A glutamate on a helix of the small ribosomal subunit protein uS17 from Thermus thermophilus marked the site studied here, its charge set among methionine, leucine and isoleucine side chains. The binder was a 123-residue nanobody, numbered sequentially along its chain rather than by an antibody scheme. All structures and binding outcomes described here came from computational prediction, and none was measured.

Target sequence: PKKVLTGVVVSDKMQKTVTVLVERQFPHPLYGKVIKRSKKYLAHDPEEKYKLGDVVEIIESRPISKRKRFRVLRLVESGRMDLVEKYLIRRQNYESLSKRGGKA

Starting nanobody: EVQLVESGGRLVRTGGSLRLSCAASGFSISGYSMGWFRQAPGKEREVVAAILALGGPTWHADFVKGRFTISRDNAKNTVYLQMNSLKPEDTAVYYCAARLPGAGPGAESYLYWGQGTQVTVSS

Computed backbone of the complex, before any changes:
């Protein structure tokens, strides 16, 4: 069966492609605490219908390119710029720490 | 003393254009996500557009898509809403608001609010 994932569009700058951030939760295999992991997927958007802040379902498909194995299935919710912002904060903090070694 | 002061609201004809300004004092907008909201009589306040602090990505509600554009000028500590192709249903009080990055998108998550500026679009 084809895999269906839900996530937020965090980039819509590529032609006919959106980047979707999918967050998963699972218990830590050793300690049992819930941990969260996220992954970015490239999803085909041939009509360029989806934008930043859209929560979408993406479905597994035959590879459209080396990195693009999903297509957008449907819109779940619009306007979740808070989720985009949290992603950007995490990425910006990572870049800042990598560049200077912790300077704010 | 944090303040947001909207200006530019007035009466315009259907199809007209208007630019709203929101001048901030007491804080730097560069560190905040900024939003424009509107409220018509008897209706709940609704988000029109938002501009994020981090590199400035913007979002516009579907009901204003292609007609309104949010922008900011951090050097002037000012947020703008360019309103084109105005319709009578755009008639409302427009509010500027600020929230911390990562806070929710709804009005309840905004910390600072302006007094509002009235936009009236006649037939």
């Amino acid at each position: 069966p084809k895999k269906v994932l839900t996530g937020v569009v965090v980039s819509d700058k590529m032609q006919k492609t959106v980047t979707v951030l999918v967050e998963r939760q699972f218990p830590h295999p050793l300690y049992g605490k819930v941990i969260k992991r996220s992954k970015k997927y490239l999803a085909h958007d041939p009509e360029e219908k989806y934008k930043l802040g859209d929560v979408v379902e993406i479905i597994e498909s035959r590879p459209i390119s080396k990195r693009k194995r999903f297509r957008v299935l449907r819109l779940v919710e619009s306007g979740r710029m808070d989720l985009v912002e949290k992603y950007l904060i995490r990425r910006q903090n990572y870049e800042s720490l990598s560049k200077r070694g912790g300077k704010a | 003393e944090v303040q947001l002061v909207e200006s530019g609201g007035r009466l315009v004809r259907t199809g007209g254009s208007l630019r709203l300004s929101c001048a901030a004092s007491g804080f730097s907008i560069s560190g905040y996500s900024m939003g424009w909201f509107r409220q018509a009589p008897g209706k709940e306040r609704e988000v029109v557009a938002a501009i994020l602090a981090l590199g400035g990505p913007t979002w516009h509600a579907d009901f204003v898509k292609g007609r309104f554009t949010i922008s900011r000028d951090n050097a002037k500590n000012t947020v703008y809403l360019q309103m084109n192709s105005l319709k009578p249903e755009d008639t409302a009080v427009y509010y500027c608001a600020a929230r911390l990055p990562g806070a929710g998108p709804g009005a309840e998550s905004y910390l600072y609010w302006g007094q509002g500026t009235q936009v009236t679009v006649s037939s």

In the starting model, that glutamate, Glu85, formed a salt bridge with binder Arg99 and hydrogen bonds with binder Ser33 and the Gly102 backbone. From CDR2, Leu52 lay against target Met81 and Glu85, Leu54 against Leu88 and Ile89, and Trp59 against Lys51, Gly79 and Met81. Framework His60 and Asp62 held target Lys51, while Pro105 of CDR3 rested on target Asp82. Each step applied several binder mutations to the incumbent, the best design up to that point.

In step 1, L52N, W59I and R99K, when compared with the starting design, produced looser predicted binding. The variant could not be placed reliably on the target, so its contacts were unknown. Two nonpolar side chains around target Met81 had become smaller or polar, and the arginine paired with Glu85 had become a lysine, which offers fewer hydrogen bonds. Any of these could have been responsible.

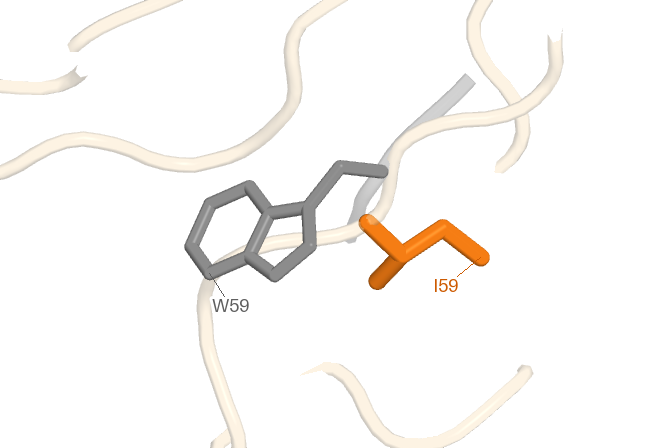
W59I, with the old binder overlaid on the new pose, the old side chain gray and the new one orange; target residues, blue in close-ups, were too distant to draw. Dashes in these pictures mark polar contacts in a single prediction; the text follows the consensus of the predictions, so the two can differ.

The A53G, L54I and P105N variant of step 2 probably bound more strongly, according to the prediction, and became the incumbent. Ile54 still met target Leu88 and Ile89, and Gly53, like the alanine, only grazed Glu85. Asn105 kept the contact with Asp82 and added a hydrogen bond to the target backbone at Gly79, which proline could not donate. Binder Pro57 also came to rest on Leu88. Either new contact may have contributed.

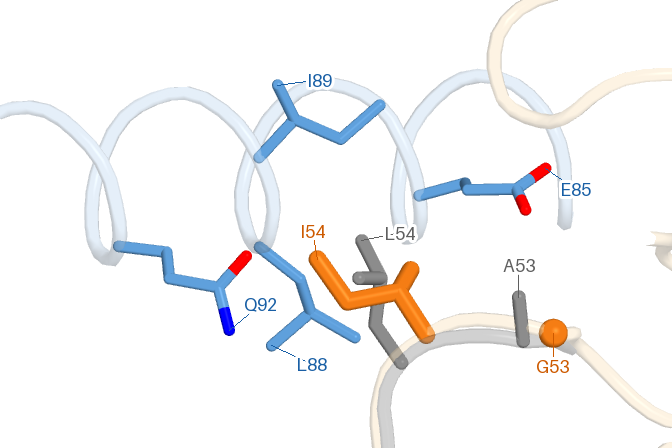
L54I and A53G with target Glu85, Leu88, Ile89 and Gln92.

Step 3 combined I54T, P57L and W59L. Relative to the incumbent, predicted affinity was greatly lowered, and no dependable pose emerged. All three CDR2 positions had made packing contacts: Ile54 with target Leu88 and Ile89, Pro57 with target Leu52 and Leu88, and Trp59 with Gly79 and Met81. Shrinking residues 54 and 59 plausibly left too little nonpolar surface to cover this patch.

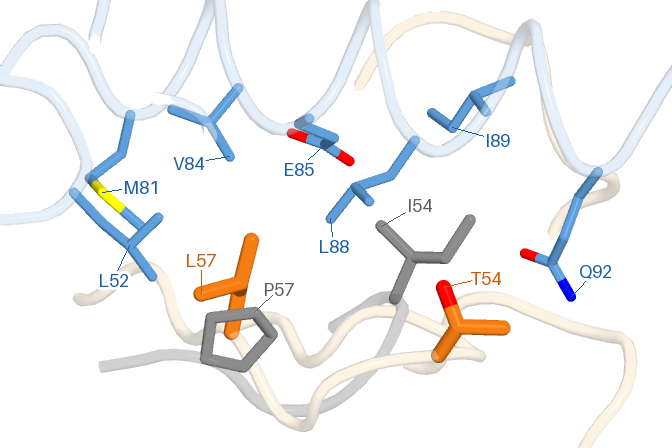
P57L and I54T with target Leu52, Met81, Glu85, Leu88 and Ile89.

As a variant of the incumbent, the step 4 design with G53Y, P57L, W59I and N105Y was predicted to be a much weaker binder. Its placement was uncertain. It had lost both the indole over target Met81 and the amide that bonded to the Gly79 backbone, and the two added tyrosines may have been hard to accommodate.

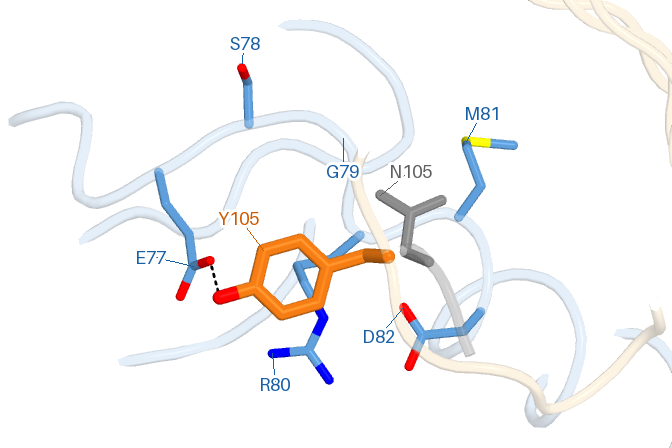
N105Y with target residues Glu77 through Asp82.

In step 5, the computed outcome for G53R, A107R and L111E, set against the incumbent, was a loss. Arg53 only brushed target Glu85 and Gln92, forming no salt bridge, and CDR3 positions 107 and 111 had no lasting contact before or after. Binder Asn105 exchanged its contacts with Gly79 and Asp82 for a hydrogen bond to Arg80, and the Gly102 backbone released Glu85. New packing of binder Leu52 on Val84 and Pro101 on Ile89 apparently did not compensate.

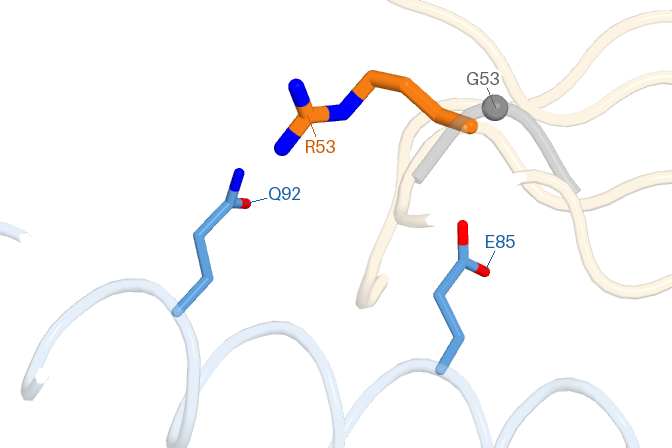
G53R with target Glu85 and Gln92.

In step 6, L52K, W59S and R99K, when compared with the incumbent, produced far looser predicted binding. The positions were those of step 1, and again the pose was unresolved. A charge where binder Leu52 had covered target Met81, together with a small serine in place of tryptophan, would be expected to suit that nonpolar surface poorly.

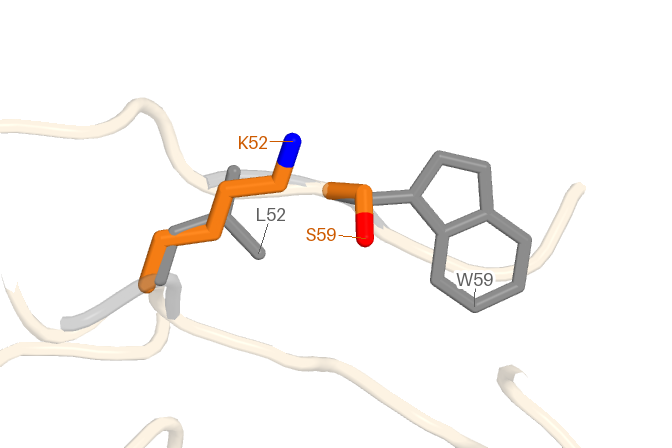
W59S and L52K, with the old binder overlaid on the new pose and no target residue near enough to draw.

The G53R, G55E and G106F variant of step 7 was predicted to bind less strongly. Gly53 had only skimmed target Glu85, and neither Gly55 in CDR2 nor Gly106 in CDR3 had held a steady contact. With no trustworthy new pose, the contacts did not explain the result.

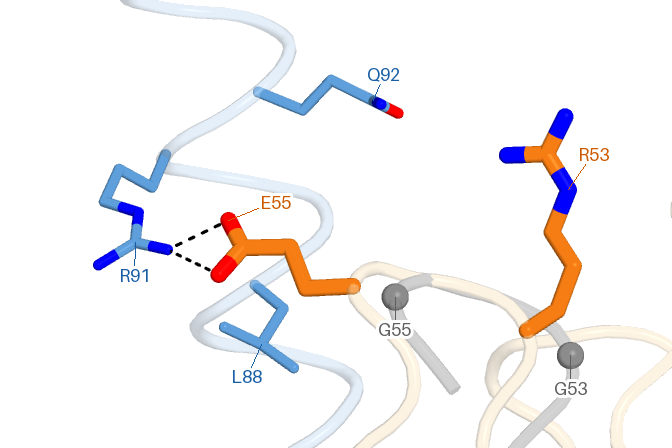
G55E and G53R with target Leu88, Arg91 and Gln92.

Step 8 introduced P57Y, T58K and R99Y. Relative to the incumbent, modelled affinity was sharply lowered, and the binding geometry was left undefined. Tyrosine could not reproduce the salt bridge from Arg99 to target Glu85, and a second aromatic ring may have fitted badly where Pro57 had met target Leu52 and Leu88. Thr58 had made only marginal contact with target Leu52 and Met81.

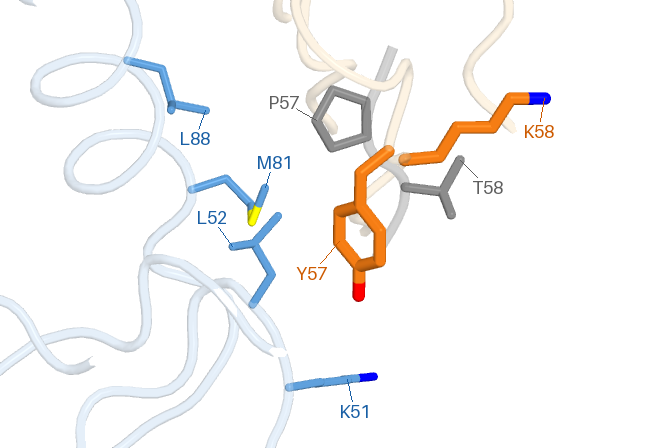
P57Y and T58K with target Lys51, Leu52, Met81 and Leu88.

As a variant of the incumbent, the step 9 design with W59R, R99F and N105K was a far weaker binder in the prediction. No reliable complex was obtained. The mutations put a charge where tryptophan had covered target Met81, a nonpolar ring where arginine had paired with Glu85, and a long cation where asparagine had bonded to Gly79. Each was a plausible mismatch.

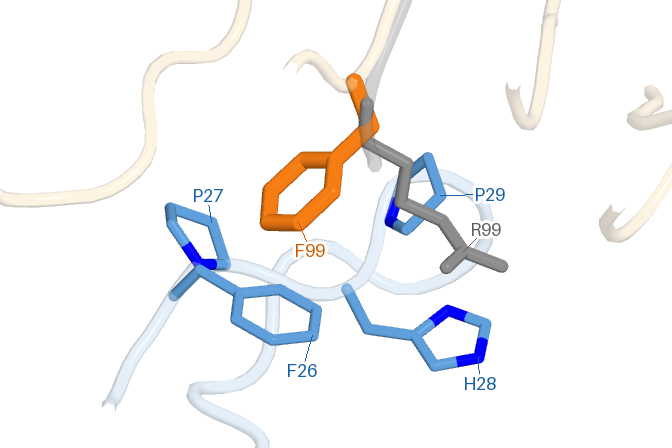
R99F, with the old binder overlaid on the new pose, and target Phe26, Pro27, His28 and Pro29.

In step 10, the predicted outcome for W59D, A103H and N105F, with the incumbent as reference, was a large loss. The pose was again doubtful. Aspartate offered little to pack against target Gly79 and Met81, and the phenylalanine side chain could not replace the hydrogen bond of Asn105. Ala103 in CDR3 had scarcely reached target Asp82, so its part was unclear.

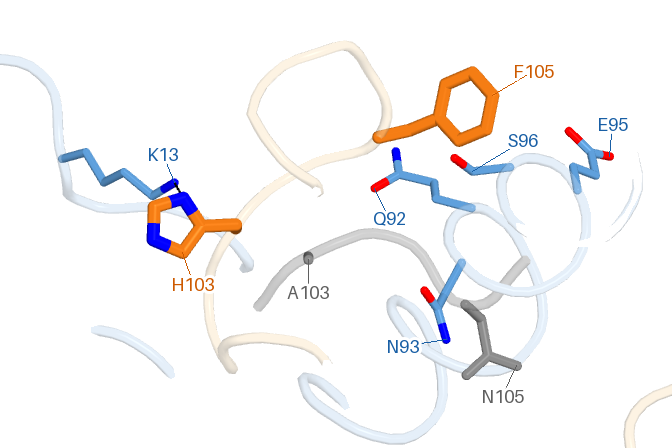
N105F and A103H, with the old binder overlaid on the new pose, and target Lys13, Gln92, Asn93, Glu95 and Ser96.

In step 11, S33D, P57L, E108Y and L111E, when compared with the incumbent, produced roughly equivalent predicted binding, and were not kept. In CDR1, Asp33 replaced a hydrogen bond to target Glu85 with a nearby like charge, while binder Asn105 lost its bond to Gly79. Leu57 met target Leu52 and Leu88 as proline had, and positions 108 and 111 stayed out of steady contact. The contacts did not show why the polar losses cost so little. Leucine at 57 was evidently tolerable, suggesting that other mutations drove the losses in steps 3 and 4.

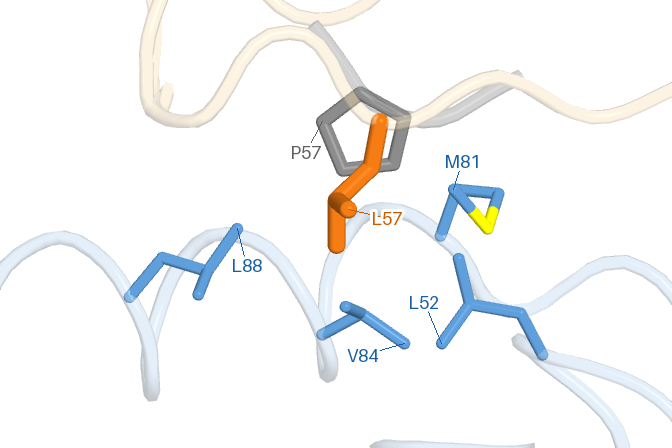
P57L with target Leu52, Met81, Val84 and Leu88.

The G55L, G56N, P57L and G106F variant of step 12 was expected to bind much less strongly, and it could not be positioned with confidence. None of the three glycines had been in steady contact with the target. Because glycine permits unusual backbone angles and proline restricts them, rewriting residues 55 to 57 together may have distorted CDR2. Phe106, shared with step 7, was another possible cause.

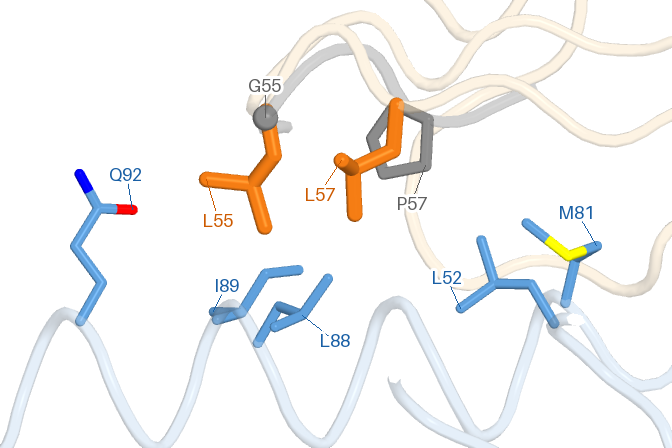
P57L and G55L with target Leu52, Met81, Leu88, Ile89 and Gln92.

Step 13 brought together P57W, W59I and P101K. Relative to the incumbent, computed affinity was greatly lowered, without a credible pose. The mutations added bulk facing target Leu52 and Leu88 and removed it over Met81, which may have spoiled the fit of CDR2. In CDR3, Pro101 had lain against target Glu85, and offering a complementary charge there did not rescue the combination.

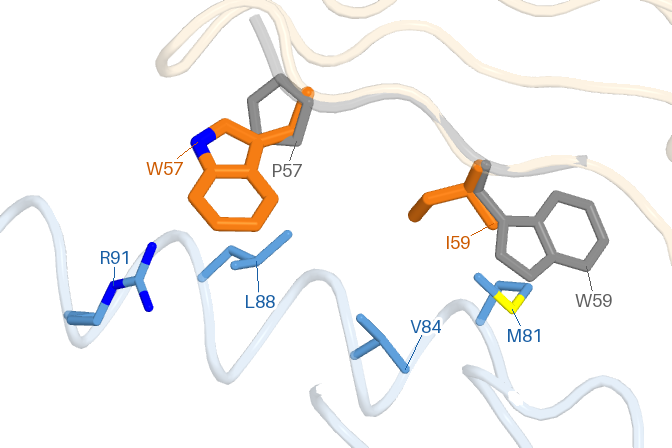
W59I and P57W, with the old binder overlaid on the new pose, and target Met81, Val84, Leu88 and Arg91.

As a variant of the incumbent, the step 14 design with S33R, I54W and T58L was modelled as a much weaker binder. Its new contacts could not be assigned. Arginine was perhaps too long for the place where Ser33 had bonded to target Glu85, despite its favorable charge, and tryptophan too broad for the seat of Ile54 on Leu88 and Ile89. Thr58 had been peripheral.

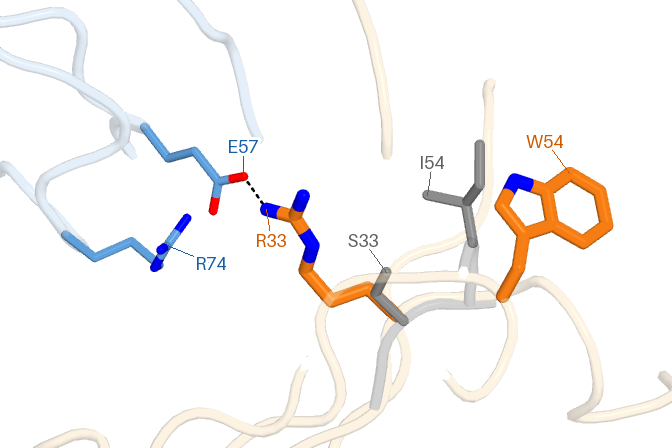
S33R and I54W, with the old binder overlaid on the new pose, and target Glu57 and Arg74.

In step 15, the predicted outcome for P57Q, W59I, R99N and A103E, judged against the incumbent, was a heavy loss. No convincing arrangement was found. Besides altering two packing residues in CDR2, the mutations removed the positive partner of target Glu85 and introduced an acid at a position that had bordered Asp82. Both shape and charge may therefore have matched less well.

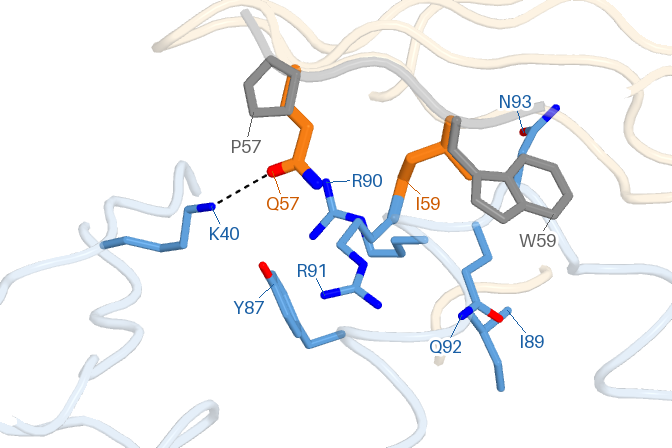
W59I and P57Q, with the old binder overlaid on the new pose, and target Lys40, Tyr87 and Ile89 through Asn93.

In step 16, S28T, S33T and A107R, when compared with the incumbent, produced tighter predicted binding, and all three were carried forward. Thr33 preserved the hydrogen bond to target Glu85 while adding a methyl group, and binder Asn105 gained packing against Arg80. Positions 28 in CDR1 and 107 in CDR3 had no persistent contact before or after. These modest changes did not identify which mutation mattered.

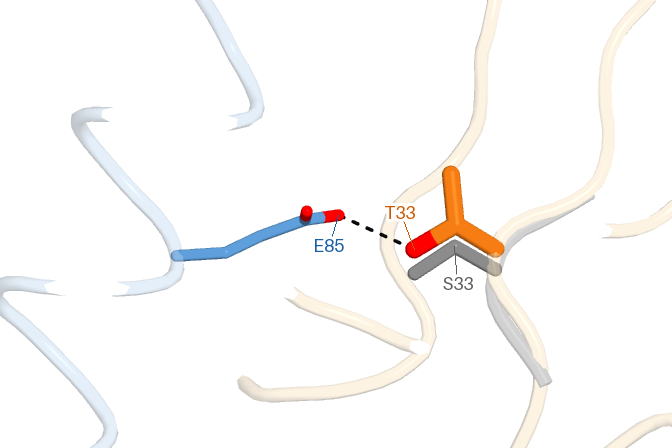
S33T with target Glu85.

The T28S, G53R, G55E and P57L variant of step 17 was predicted to bind about as strongly as the new incumbent, which was retained. Glu55 reached where glycine had not, lying against target Leu88 and forming a salt bridge with Arg91. Leu57 kept the contact with target Leu52, while Arg53 and Ser28 found no steady partner. Packing on Glu85 was gained by binder Thr33 and lost by Pro101. The added salt bridge brought no net benefit, perhaps because ion pairs at an interface edge compete with water.

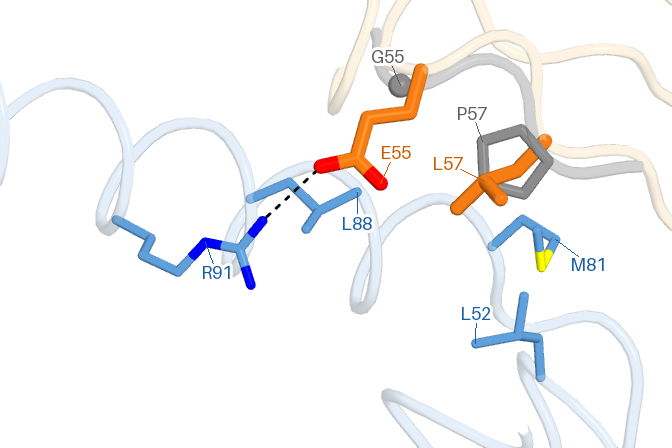
P57L and G55E with target Leu52, Met81, Leu88 and Arg91.

Step 18 comprised G31N, G55E, P57L and G106V. Relative to the incumbent, predicted affinity was neither appreciably raised nor lowered, and the mutations were set aside. Glu55 again paired with target Arg91 and Leu57 again met target Leu52, but Asn31 and Val106, like the glycines they replaced, made no sustained contact. Binder Ile54 and Pro101 drew away from Glu85, and His60 lost its backbone bond to Lys51, possibly offsetting the new ion pair.

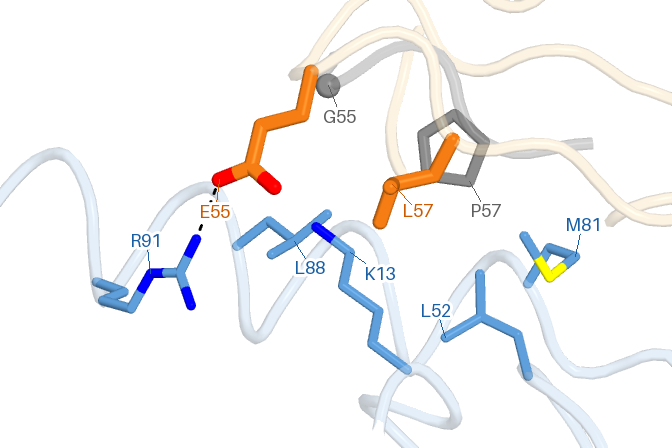
P57L and G55E with target Lys13, Leu52, Met81, Leu88 and Arg91.

As a variant of the incumbent, the step 19 design with G53R, G55E, P57L and G106V was predicted to be a stronger binder, and it took over. Where glycine had only grazed target Glu85, Arg53 engaged it through a salt bridge and a backbone hydrogen bond, while binder Thr33, Arg99 and Pro101 gave up their contacts with it. Leu57 covered Met81, Glu85 and Leu88, whereas proline had touched target Leu52. Glu55 had no steady partner.

In CDR3, Val106 made new contacts with target Gly79 and Met81, including a main-chain hydrogen bond to Gly79. Asn105 gained hydrogen bonds to Glu77 and the Ser78 backbone, plus packing on Gly79. Every mutation had appeared in step 17 or 18 without a gain, so the benefit probably depended on the combination, with Arg53 and Val106 perhaps supporting a shifted fit together.

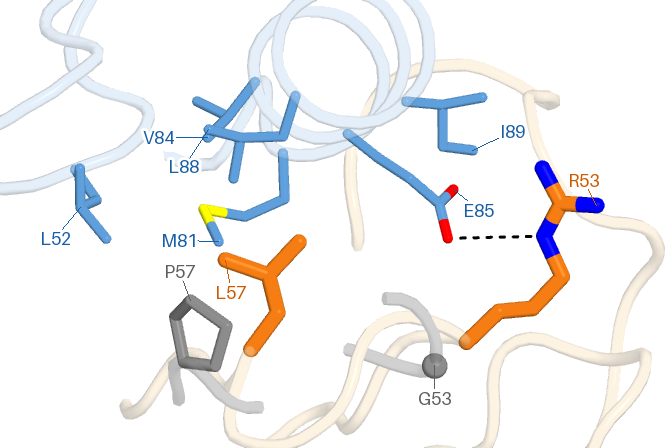
P57L and G53R with target Leu52, Met81, Val84, Glu85, Leu88 and Ile89.

The step 19 design was the best overall, predicted to bind far better than the start, with moderate confidence in its interface. It differed from the start by S28T, S33T, A53R, L54I, G55E, P57L, P105N, G106V and A107R.

Final nanobody: EVQLVESGGRLVRTGGSLRLSCAASGFTISGYTMGWFRQAPGKEREVVAAILRIEGLTWHADFVKGRFTISRDNAKNTVYLQMNSLKPEDTAVYYCAARLPGAGNVRESYLYWGQGTQVTVSS

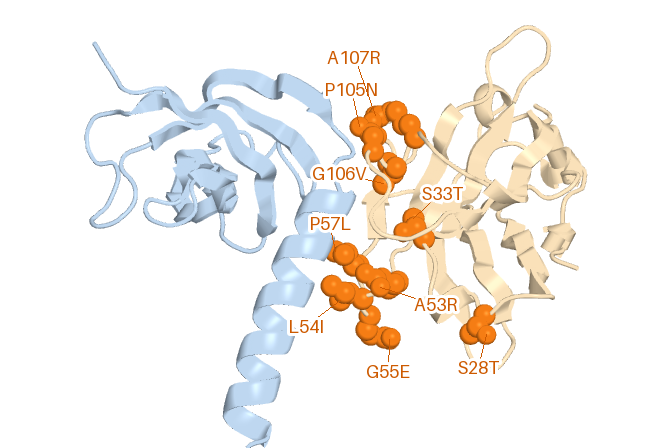
The whole final complex, with the target pale blue, the binder pale orange and side chains that differ from the start as orange spheres.

Taken together, the predictions favored a nonpolar CDR2 surface over target Met81, Leu88 and Ile89, built from aliphatic side chains at binder positions 52, 54 and 57 and tryptophan at 59. They also favored an arginine paired with target Glu85, supplied first from position 99 and finally from 53. Along target Glu77 to Arg80, the preferred CDR3 offered hydrogen bonds, several to backbone atoms, from Asn105, a compact Val106 and Arg107, which bonded to Ser78 in the final model. Framework Asp62 and the His60 backbone held target Lys51.

The predictions disfavored every variant that replaced binder Trp59 or Arg99, as well as those with polar residues at 52, threonine or tryptophan at 54, aromatic residues at 57, 105 or 106, or lysine at 105. Because mutations always came in groups, these were associations rather than isolated effects. A salt bridge to target Arg91 brought no evident advantage, and the favored designs kept the nonpolar patch covered, Glu85 paired and the target backbone at Gly79 hydrogen-bonded.